A glutamate on a helix, its charge set right beside a hydrophobic patch, was the most distinctive residue of this site on a bacterial DUF493 domain-containing protein. The binder was a 124-residue nanobody, numbered sequentially along its chain. The structures were all models, and computation alone decided whether a mutation strengthened, weakened or preserved binding.

Target: MEETENKLHLEYPCAWIYKIIGTDEDEMRMAIDEIIQDRNCLVTFSRSSRNNSYRCLNVEVIVESESHRQTLYELLKAHRAIKIIL

Starting nanobody: DVQLVESGGGLVHPGGSLRLSCAASGRTDGITLMGWFRQAPGKDREFVAAILWKSGRPYYADSVQGRFTISRDNDKNSVYLQMNSLKPEDTAVYYCAAFMRSLRGGRYVFPDYWGRGTQVTVSS

The predicted pose of the binder on its target:
Amino acid sequence: MEETENKLHLEYPCAWIYKIIGTDEDEMRMAIDEIIQDRNCLVTFSRSSRNNSYRCLNVEVIVESESHRQTLYELLKAHRAIKIIL
Amino acid sequence: DVQLVESGGGLVHPGGSLRLSCAASGRTDGITLMGWFRQAPGKDREFVAAILWKSGRPYYADSVQGRFTISRDNDKNSVYLQMNSLKPEDTAVYYCAAFMRSLRGGRYVFPDYWGRGTQVTVSS
């Protein structure tokens, strides 16, 4: 029997980068603070869109488990300040 | 550590409602959020809803938005999931989860704890 098909296999804990896109960087950073709650989280500005309408932030987090990684993804995805999560 | 006990699952007809409860006990002072995940046979566990412990702000998967409501009772360290307008595709084992933040050796760690699950079956 092979490993589970179509699943990403990661060894935890590991570093993970969420790429998030929104229109208000301050609100995005507030969302990150509220959801991640880890002061060792690294947030870097990636790039604005061509029209300066969007901000892209990289959020590097040490994730402890697949469920931790998935939960953070889902909360970021669902937050109103975050329009797209890659 | 943290123990989670779910209740409220059962069998219901399509269009019906159920309310799930989850009580956390033990070392609960580090909880950052609690929530619900579900797993249907042969499928991966998927996110349903969560509530941030400090703010009380709820979050929902797209598939349940508008039909499910998560709420909390901080005094009882409990969360509830009101599930309305249930559909056959909501059939799954529903797991309560609690996510923690602890300081260990100058670093934050984020352990997660899970209940045993409660079966929800939506069937004609």
């Amino acid at each position: 029997m092979e490993e589970t098909e179509n699943k990403l296999h990661l060894e935890y804990p590991c570093a993970w980068i969420y790429k998030i896109i929104g229109t208000d960087e301050d609100e995005m950073r507030m969302a990150i603070d509220e959801i991640i709650q880890d002061r060792n989280c690294l947030v870097t500005f990636s790039r604005s869109s061509r029209n300066n309408s969007y901000r892209c932030l990289n959020v590097e987090v040490i994730v402890e488990s697949e469920s931790h990684r998935q939960t953070l993804y889902e909360l970021l995805k669902a937050h109103r300040a975050i329009k797209i999560i890659l | 550590d943290v123990q989670l006990v779910e209740s409220g699952g059962g069998l219901v007809h399509p269009g019906g409602s159920l309310r799930l409860s989850c009580a956390a006990s033990g070392r609960t002072d580090g909880i950052t959020l609690m929530g619900w995940f579900r797993q249907a046979p042969g499928k991966d566990r998927e996110f349903v809803a969560a509530i941030l412990w400090k703010s009380g702000r709820p979050y929902y998967a797209d598939s349940v938005q508008g039909r499910f409501t998560i709420s909390r009772d901080n005094d009882k360290n409990s969360v509830y999931l009101q599930m309305n307008s249930l559909k056959p595709e909501d059939t799954a084992v529903y797991y309560c989860a609690a996510f923690m933040r602890s300081l260990r050796g100058g670093r934050y760690v984020f352990p997660d704890y899970w209940g045993r699950g409660t079966q929800v079956t939506v069937s004609s």

That glutamate, the target's Glu34, was held by Ser55 and Arg57 of the nanobody's CDR2. Nearby, CDR2's Tyr59 covered the target's Ile35, Leu75, Ala78 and His79, while CDR3 reached the loops around Gln37 and Glu64 and the helix beginning at Ser67. Each mutant was built on the best design so far, the template, and compared with it.

With S102R in CDR3, predicted affinity increased over the starting design. Neither the serine nor the arginine touched the target consistently, and the only new contact was a backbone hydrogen bond from CDR1's Thr32 to the target's Gln37. Any benefit was presumably indirect, and this mutant became the template.

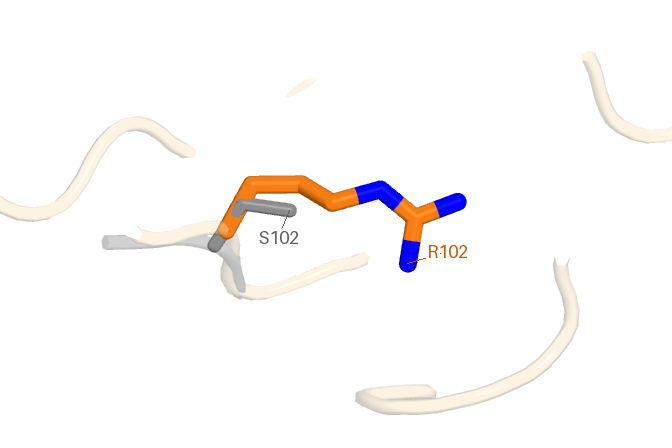
S102R, with no target residue near enough to draw; close-ups show the old side chain in gray, the new in orange and target residues in blue. In every panel, a dashed line is a polar contact in that particular model; some don't hold up in repeat predictions, and the text doesn't count them.

When L33A in CDR1 and Y59F in CDR2 were made together, binding was predicted to be far poorer. Leu33 had rested against the target's Thr71, and Tyr59 on the hydrophobic patch. The pair shortened one side chain and took the hydroxyl off the other, but the mutant could not be placed reliably, and neither mutation could be singled out.

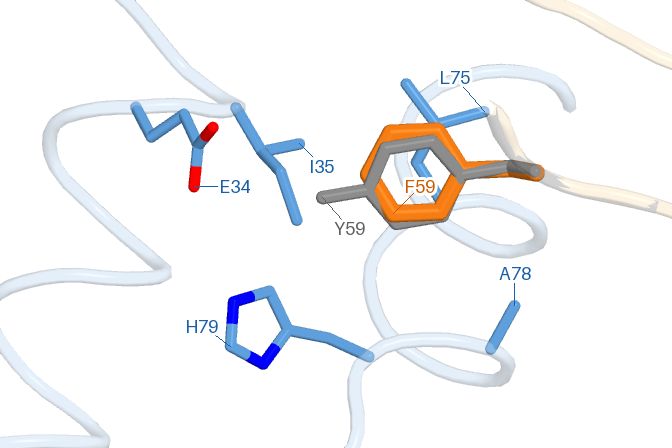
Y59F, laid onto the earlier design's pose, with the target's Glu34, Ile35, Leu75, Ala78 and His79.

The modeled complex suggested that Y59L with D112E, in CDR3, tightened binding. Leu59 kept the target's Leu75, Ala78 and His79, leaving Ile35 to the nanobody's Leu52. Asp112 had hydrogen-bonded to the target's Ser65, and the glutamate, a methylene longer, reached Ser67 as well. The nanobody's Leu33 lost Thr71, and its Arg45 and Phe99 lost Ser67. The credit could not be divided from this mutant alone, and both mutations entered the template.

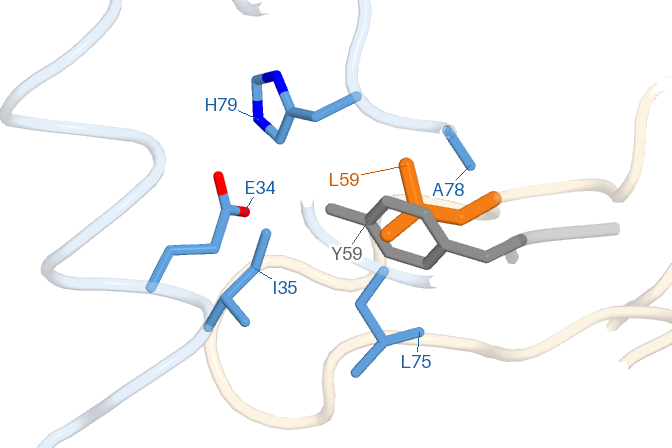
Y59L beside the target's Glu34, Ile35, Leu75, Ala78 and His79.

The R57K mutant was predicted to bind far less tightly than the template. Arg57 had lain against the target's Glu34 and His79, forming a salt bridge to the first and a hydrogen bond to the second, despite the like charge of the target's Arg80 close by. Lysine kept only the salt bridge. Charge alone seemed insufficient where a broad, flat guanidinium could span both residues.

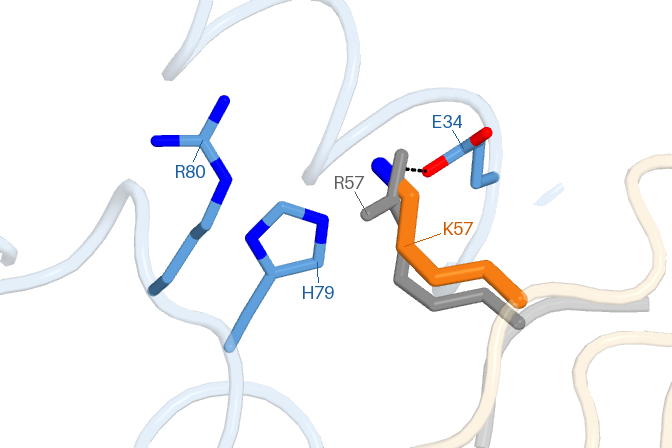
R57K with the target's Glu34, His79 and Arg80.

The computed effect of F110W, in CDR3, was a reduction in binding. Phe110 had sat against the target's Gln37, Asp38 and His68, and the indole kept these and added Glu64. The contacts did not explain the loss, though the larger ring may have fitted less comfortably between the loops.

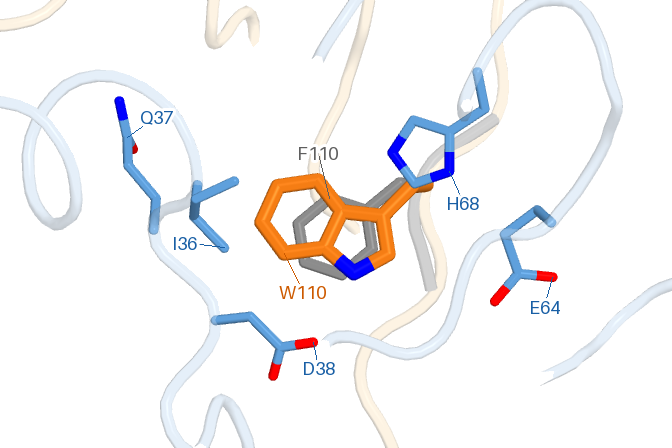
F110W among the target's Ile36, Gln37, Asp38, Glu64 and His68.

L59I, by prediction, severely compromised binding. The isoleucine stayed on the target's Leu75 and Ala78 but exchanged His79 for Glu74. Around it, the nanobody's Phe37, Phe47 and Leu52 lost Thr71, Leu75 and Ile35 respectively, and new contacts, including a salt bridge from framework Asp62 to the target's Lys77, evidently did not compensate. As the side chains are isomers, shape was the likely cause, with branching next to the backbone perhaps awkward here.

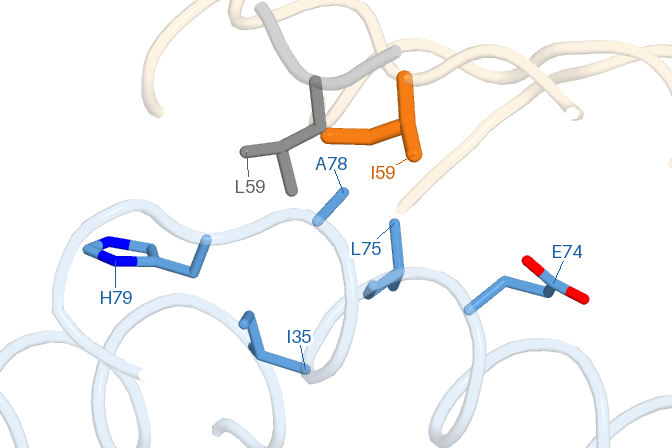
L59I with the target's Ile35, Glu74, Leu75, Ala78 and His79.

Following T32P and F110H, predicted affinity fell sharply. Thr32 had leaned on the target's Gln37, as had Phe110, which also met Asp38 and His68. Proline restricts the backbone and removes its amide hydrogen, while histidine is smaller and more polar than phenylalanine. Either could have mattered, but no dependable binding arrangement emerged to tell them apart.

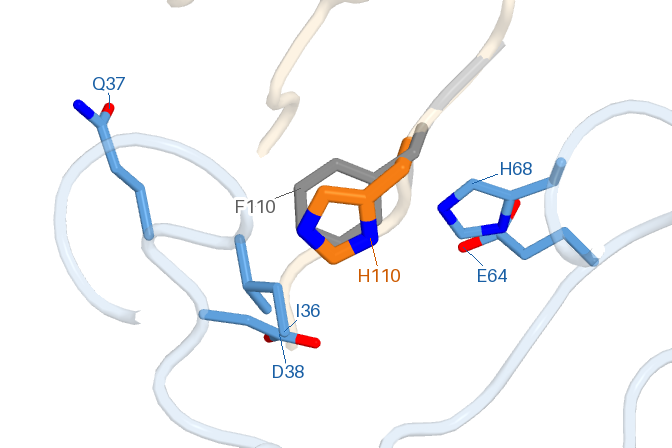
F110H with the target's Ile36, Gln37, Asp38, Glu64 and His68.

With L52W in CDR2 and R107H in CDR3, binding was likely to be much poorer. Leu52 had nestled against the target's Glu34 and Ile35, whereas Arg107 only grazed Glu64. An indole might have crowded that first spot, but the mutant's position on the target was uncertain, and the histidine could not be cleared of blame.

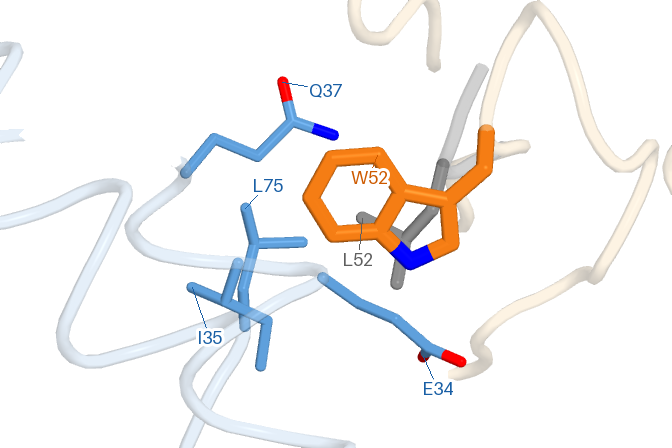
L52W beside the target's Glu34, Ile35, Gln37 and Leu75.

The model indicated that S55F loosened binding greatly. The serine hydroxyl had hydrogen-bonded to the target's Glu34, and the phenyl ring merely lay against it, while the nanobody's Phe110 lost Gln37. Replacing a carboxylate's polar partner with a bulky nonpolar group was probably costly.

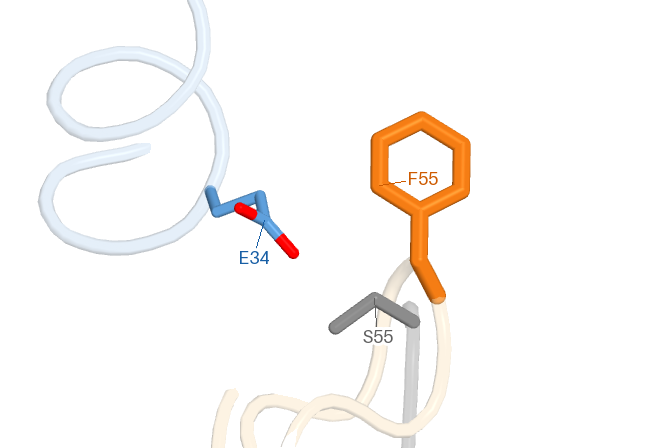
S55F next to the target's Glu34.

The mutant combining L59Y with V109P, in CDR3, was expected to bind less tightly than the template. The restored tyrosine regained the target's Ile35 and hydrogen-bonded to Glu34, while the proline gave up the valine's slight touch on Glu64. The whole nanobody shifted. Its Arg102 gained a salt bridge to Glu64, but Arg57 lost its hydrogen bond to His79, and Arg101 and Phe110 let go of Gln37. Either mutation could have driven the movement.

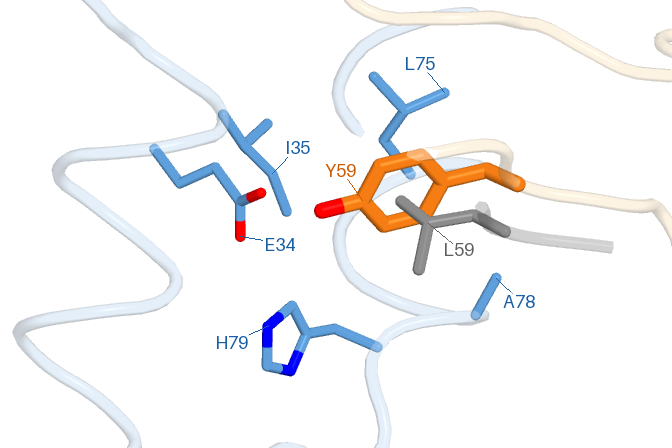
L59Y with the target's Glu34, Ile35, Leu75, Ala78 and His79.

The predicted effect of F110Y was a large reduction in binding. The tyrosine hydrogen-bonded to the target's Asp38 and lay against it and Glu64, but left Gln37 and His68. Satisfying the hydroxyl may have drawn the ring out of its seat. Taken with the tryptophan result, this suggested that a plain phenyl ring fitted best.

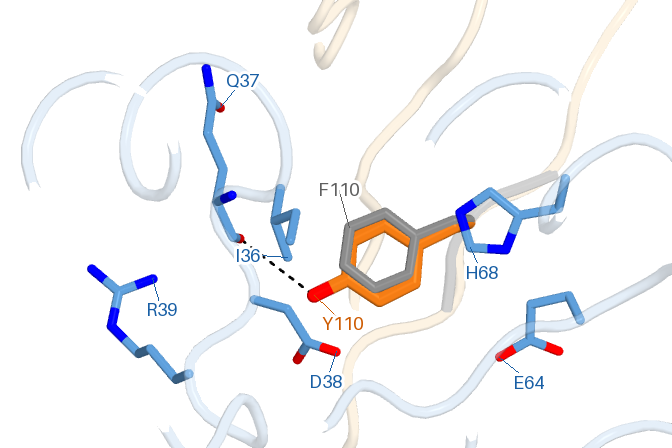
F110Y among the target's Ile36, Gln37, Asp38, Arg39, Glu64 and His68.

F99D, in CDR3, was expected to compromise binding badly. Phe99 had covered the target's His68 and Thr71, and the aspartate instead made a hydrogen bond to His68 and a salt bridge to Arg39. The nanobody's Arg101 moved from the Gln37 backbone to a salt bridge with Asp38, and its Phe110 lost Gln37 and His68. The new ion pairs probably could not repay the lost aromatic packing and the cost of stripping water from a carboxylate.

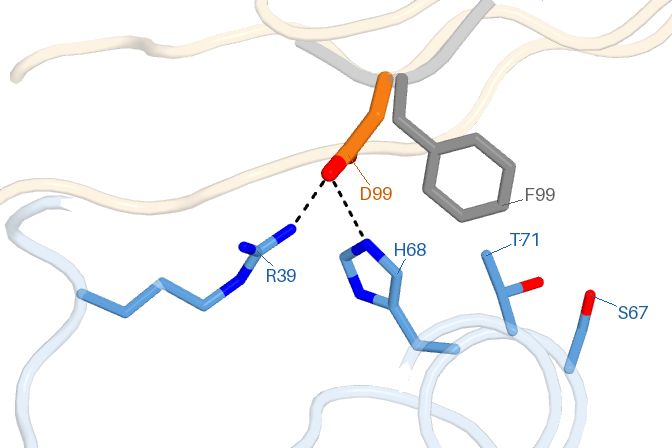
F99D with the target's Arg39, Ser67, His68 and Thr71.

Modeled affinity dropped steeply following F110W with E112D. The tryptophan touched the target's Asp38, Glu64 and His68 but not Gln37, the aspartate held Ser67 without Ser65, and the nanobody's Arg57 lost its hydrogen bond to His79. F110W alone had done less damage on the same template, so the longer acid at 112 appeared to help, at least alongside the tryptophan.

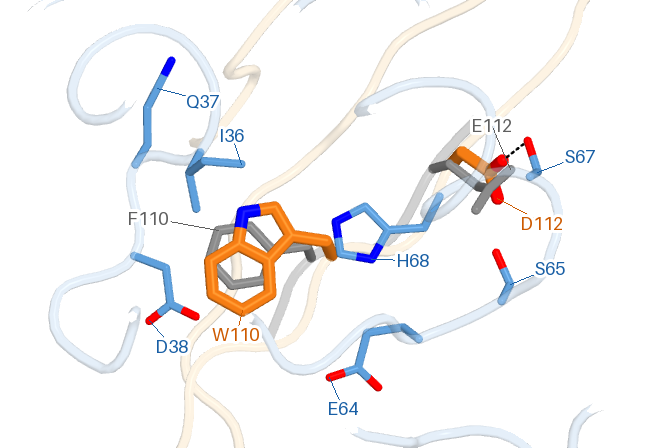
F110W and E112D with the target's Ile36, Gln37, Asp38, Glu64, Ser65, Ser67 and His68.

With R57A, binding was predicted to be far poorer. Alanine reached neither Glu34 nor His79 of the target. The nanobody's Lys54 and Ser55 backbone picked up Glu34, but across the interface its Phe99 and Phe110 lost His68, and Glu112 lost Ser65. The arginine thus seemed to steady the whole arrangement, a role worth more than any relief from sitting near the target's Arg80.

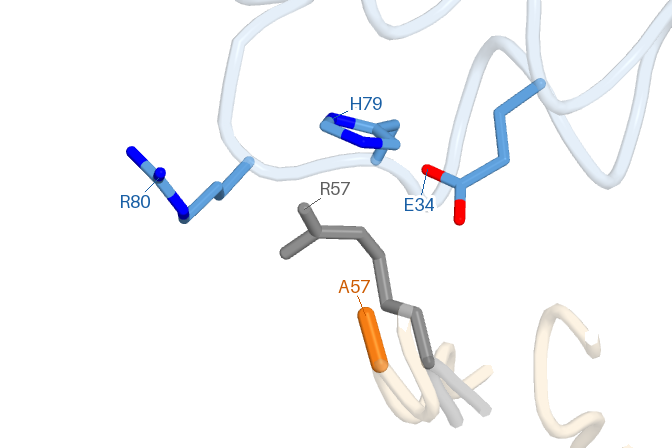
R57A with the target's Glu34, His79 and Arg80.

The modeling suggested that A50I and L59W, both in CDR2, weakened binding greatly. Ala50 had just brushed the target's Leu75, which Leu59 also contacted along with Ala78 and His79. Enlarging both may have overfilled the space against this helix, though without a trustworthy placement for the mutant that remained a guess.

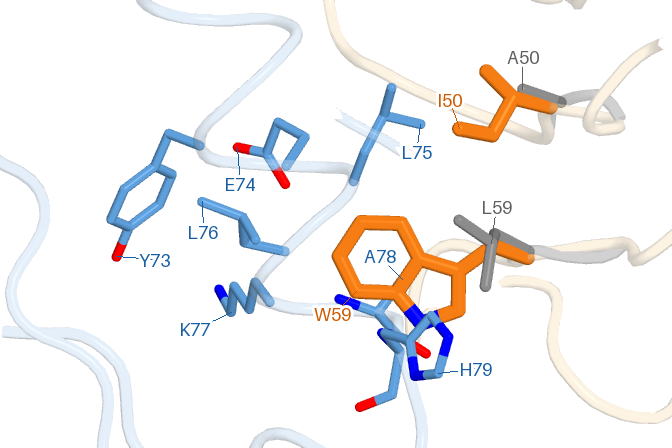
L59W and A50I, laid onto the earlier design's pose, with the target's stretch from Tyr73 to His79.

The L59G mutant was predicted to bind more tightly than the template. Glycine gave up the leucine's packing and only skimmed the target's Glu74, Leu75 and Ala78. Other nanobody residues resettled: Leu33 and Phe47 gained Thr71, Phe37 moved from Thr71 to Ser67, Phe47 left Leu75, and Phe99 left Thr71. These exchanges did not clearly explain the gain, but removing the side chain may have let the helix seat better against the nanobody. This mutant became the template.

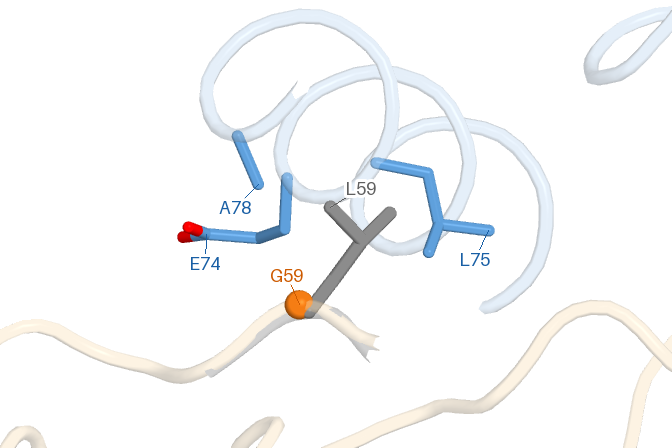
L59G, with the old binder laid onto the new pose, beside the target's Glu74, Leu75 and Ala78.

The computed effect of S55N was about neutral. Asparagine preserved the hydrogen bond to the target's Glu34, although the nanobody's Arg57 no longer lay against that residue. Set beside the phenylalanine result, this suggested that a small hydrogen-bond donor was what counted. The template kept its serine.

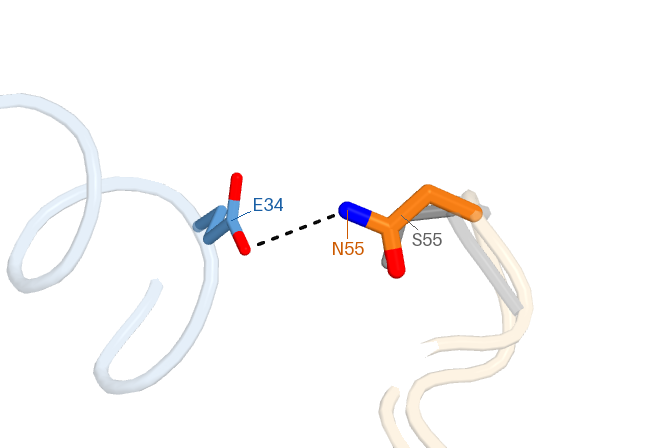
S55N next to the target's Glu34.

L103F, in CDR3, left predicted binding essentially untouched. The leucine had only glanced off the target's Arg39, and the phenylalanine found no lasting partner, as might be expected at the rim of an interface. The template stayed as it was.

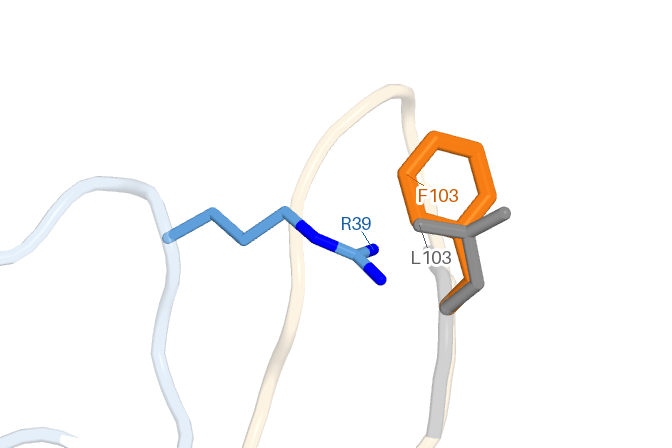
L103F near the target's Arg39.

The best design overall was therefore the L59G mutant, which differed from the start by Y59G, S102R and D112E. It was predicted to bind far better than the starting nanobody, and its interface was modeled with confidence.

Final nanobody: DVQLVESGGGLVHPGGSLRLSCAASGRTDGITLMGWFRQAPGKDREFVAAILWKSGRPGYADSVQGRFTISRDNDKNSVYLQMNSLKPEDTAVYYCAAFMRRLRGGRYVFPEYWGRGTQVTVSS

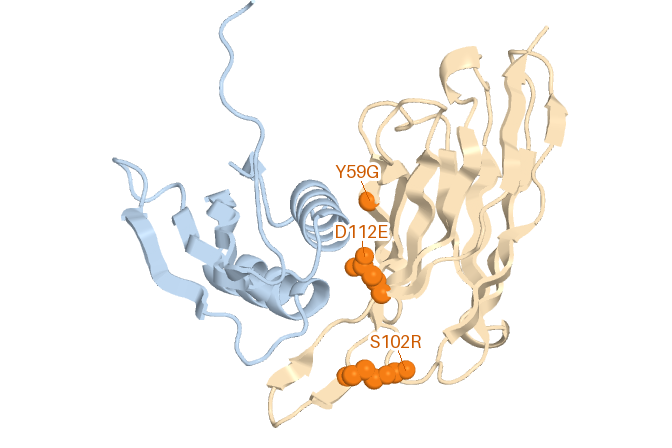
The whole final complex, with the target in pale blue, the binder in pale orange and the side chains that differ from the start as orange spheres.

Taken together, the predictions favored a binder that held the target's Glu34 with a small hydrogen-bond donor at 55, serine or asparagine, and an arginine at 57 that also reached His79. They favored phenylalanines at 99 and 110, against the target's His68 and its neighbors, and probably glutamate at 112 for Ser65. Arginine at 102 helped without a steady contact of its own. In the final model, the nanobody's Ala50 and Leu52 covered the target's Leu75, its Leu33, Phe37 and Phe47 lined the same helix, and its Thr32 and Arg101 held Gln37, though none of these was tested alone. At 59 the preferred residue was glycine, even though it faced a hydrophobic patch. The things to avoid were isoleucine at 59, a nonpolar ring at 55, lysine or alanine at 57, an acid at 99, and a larger or hydroxylated ring at 110, even when these brought new contacts with the target.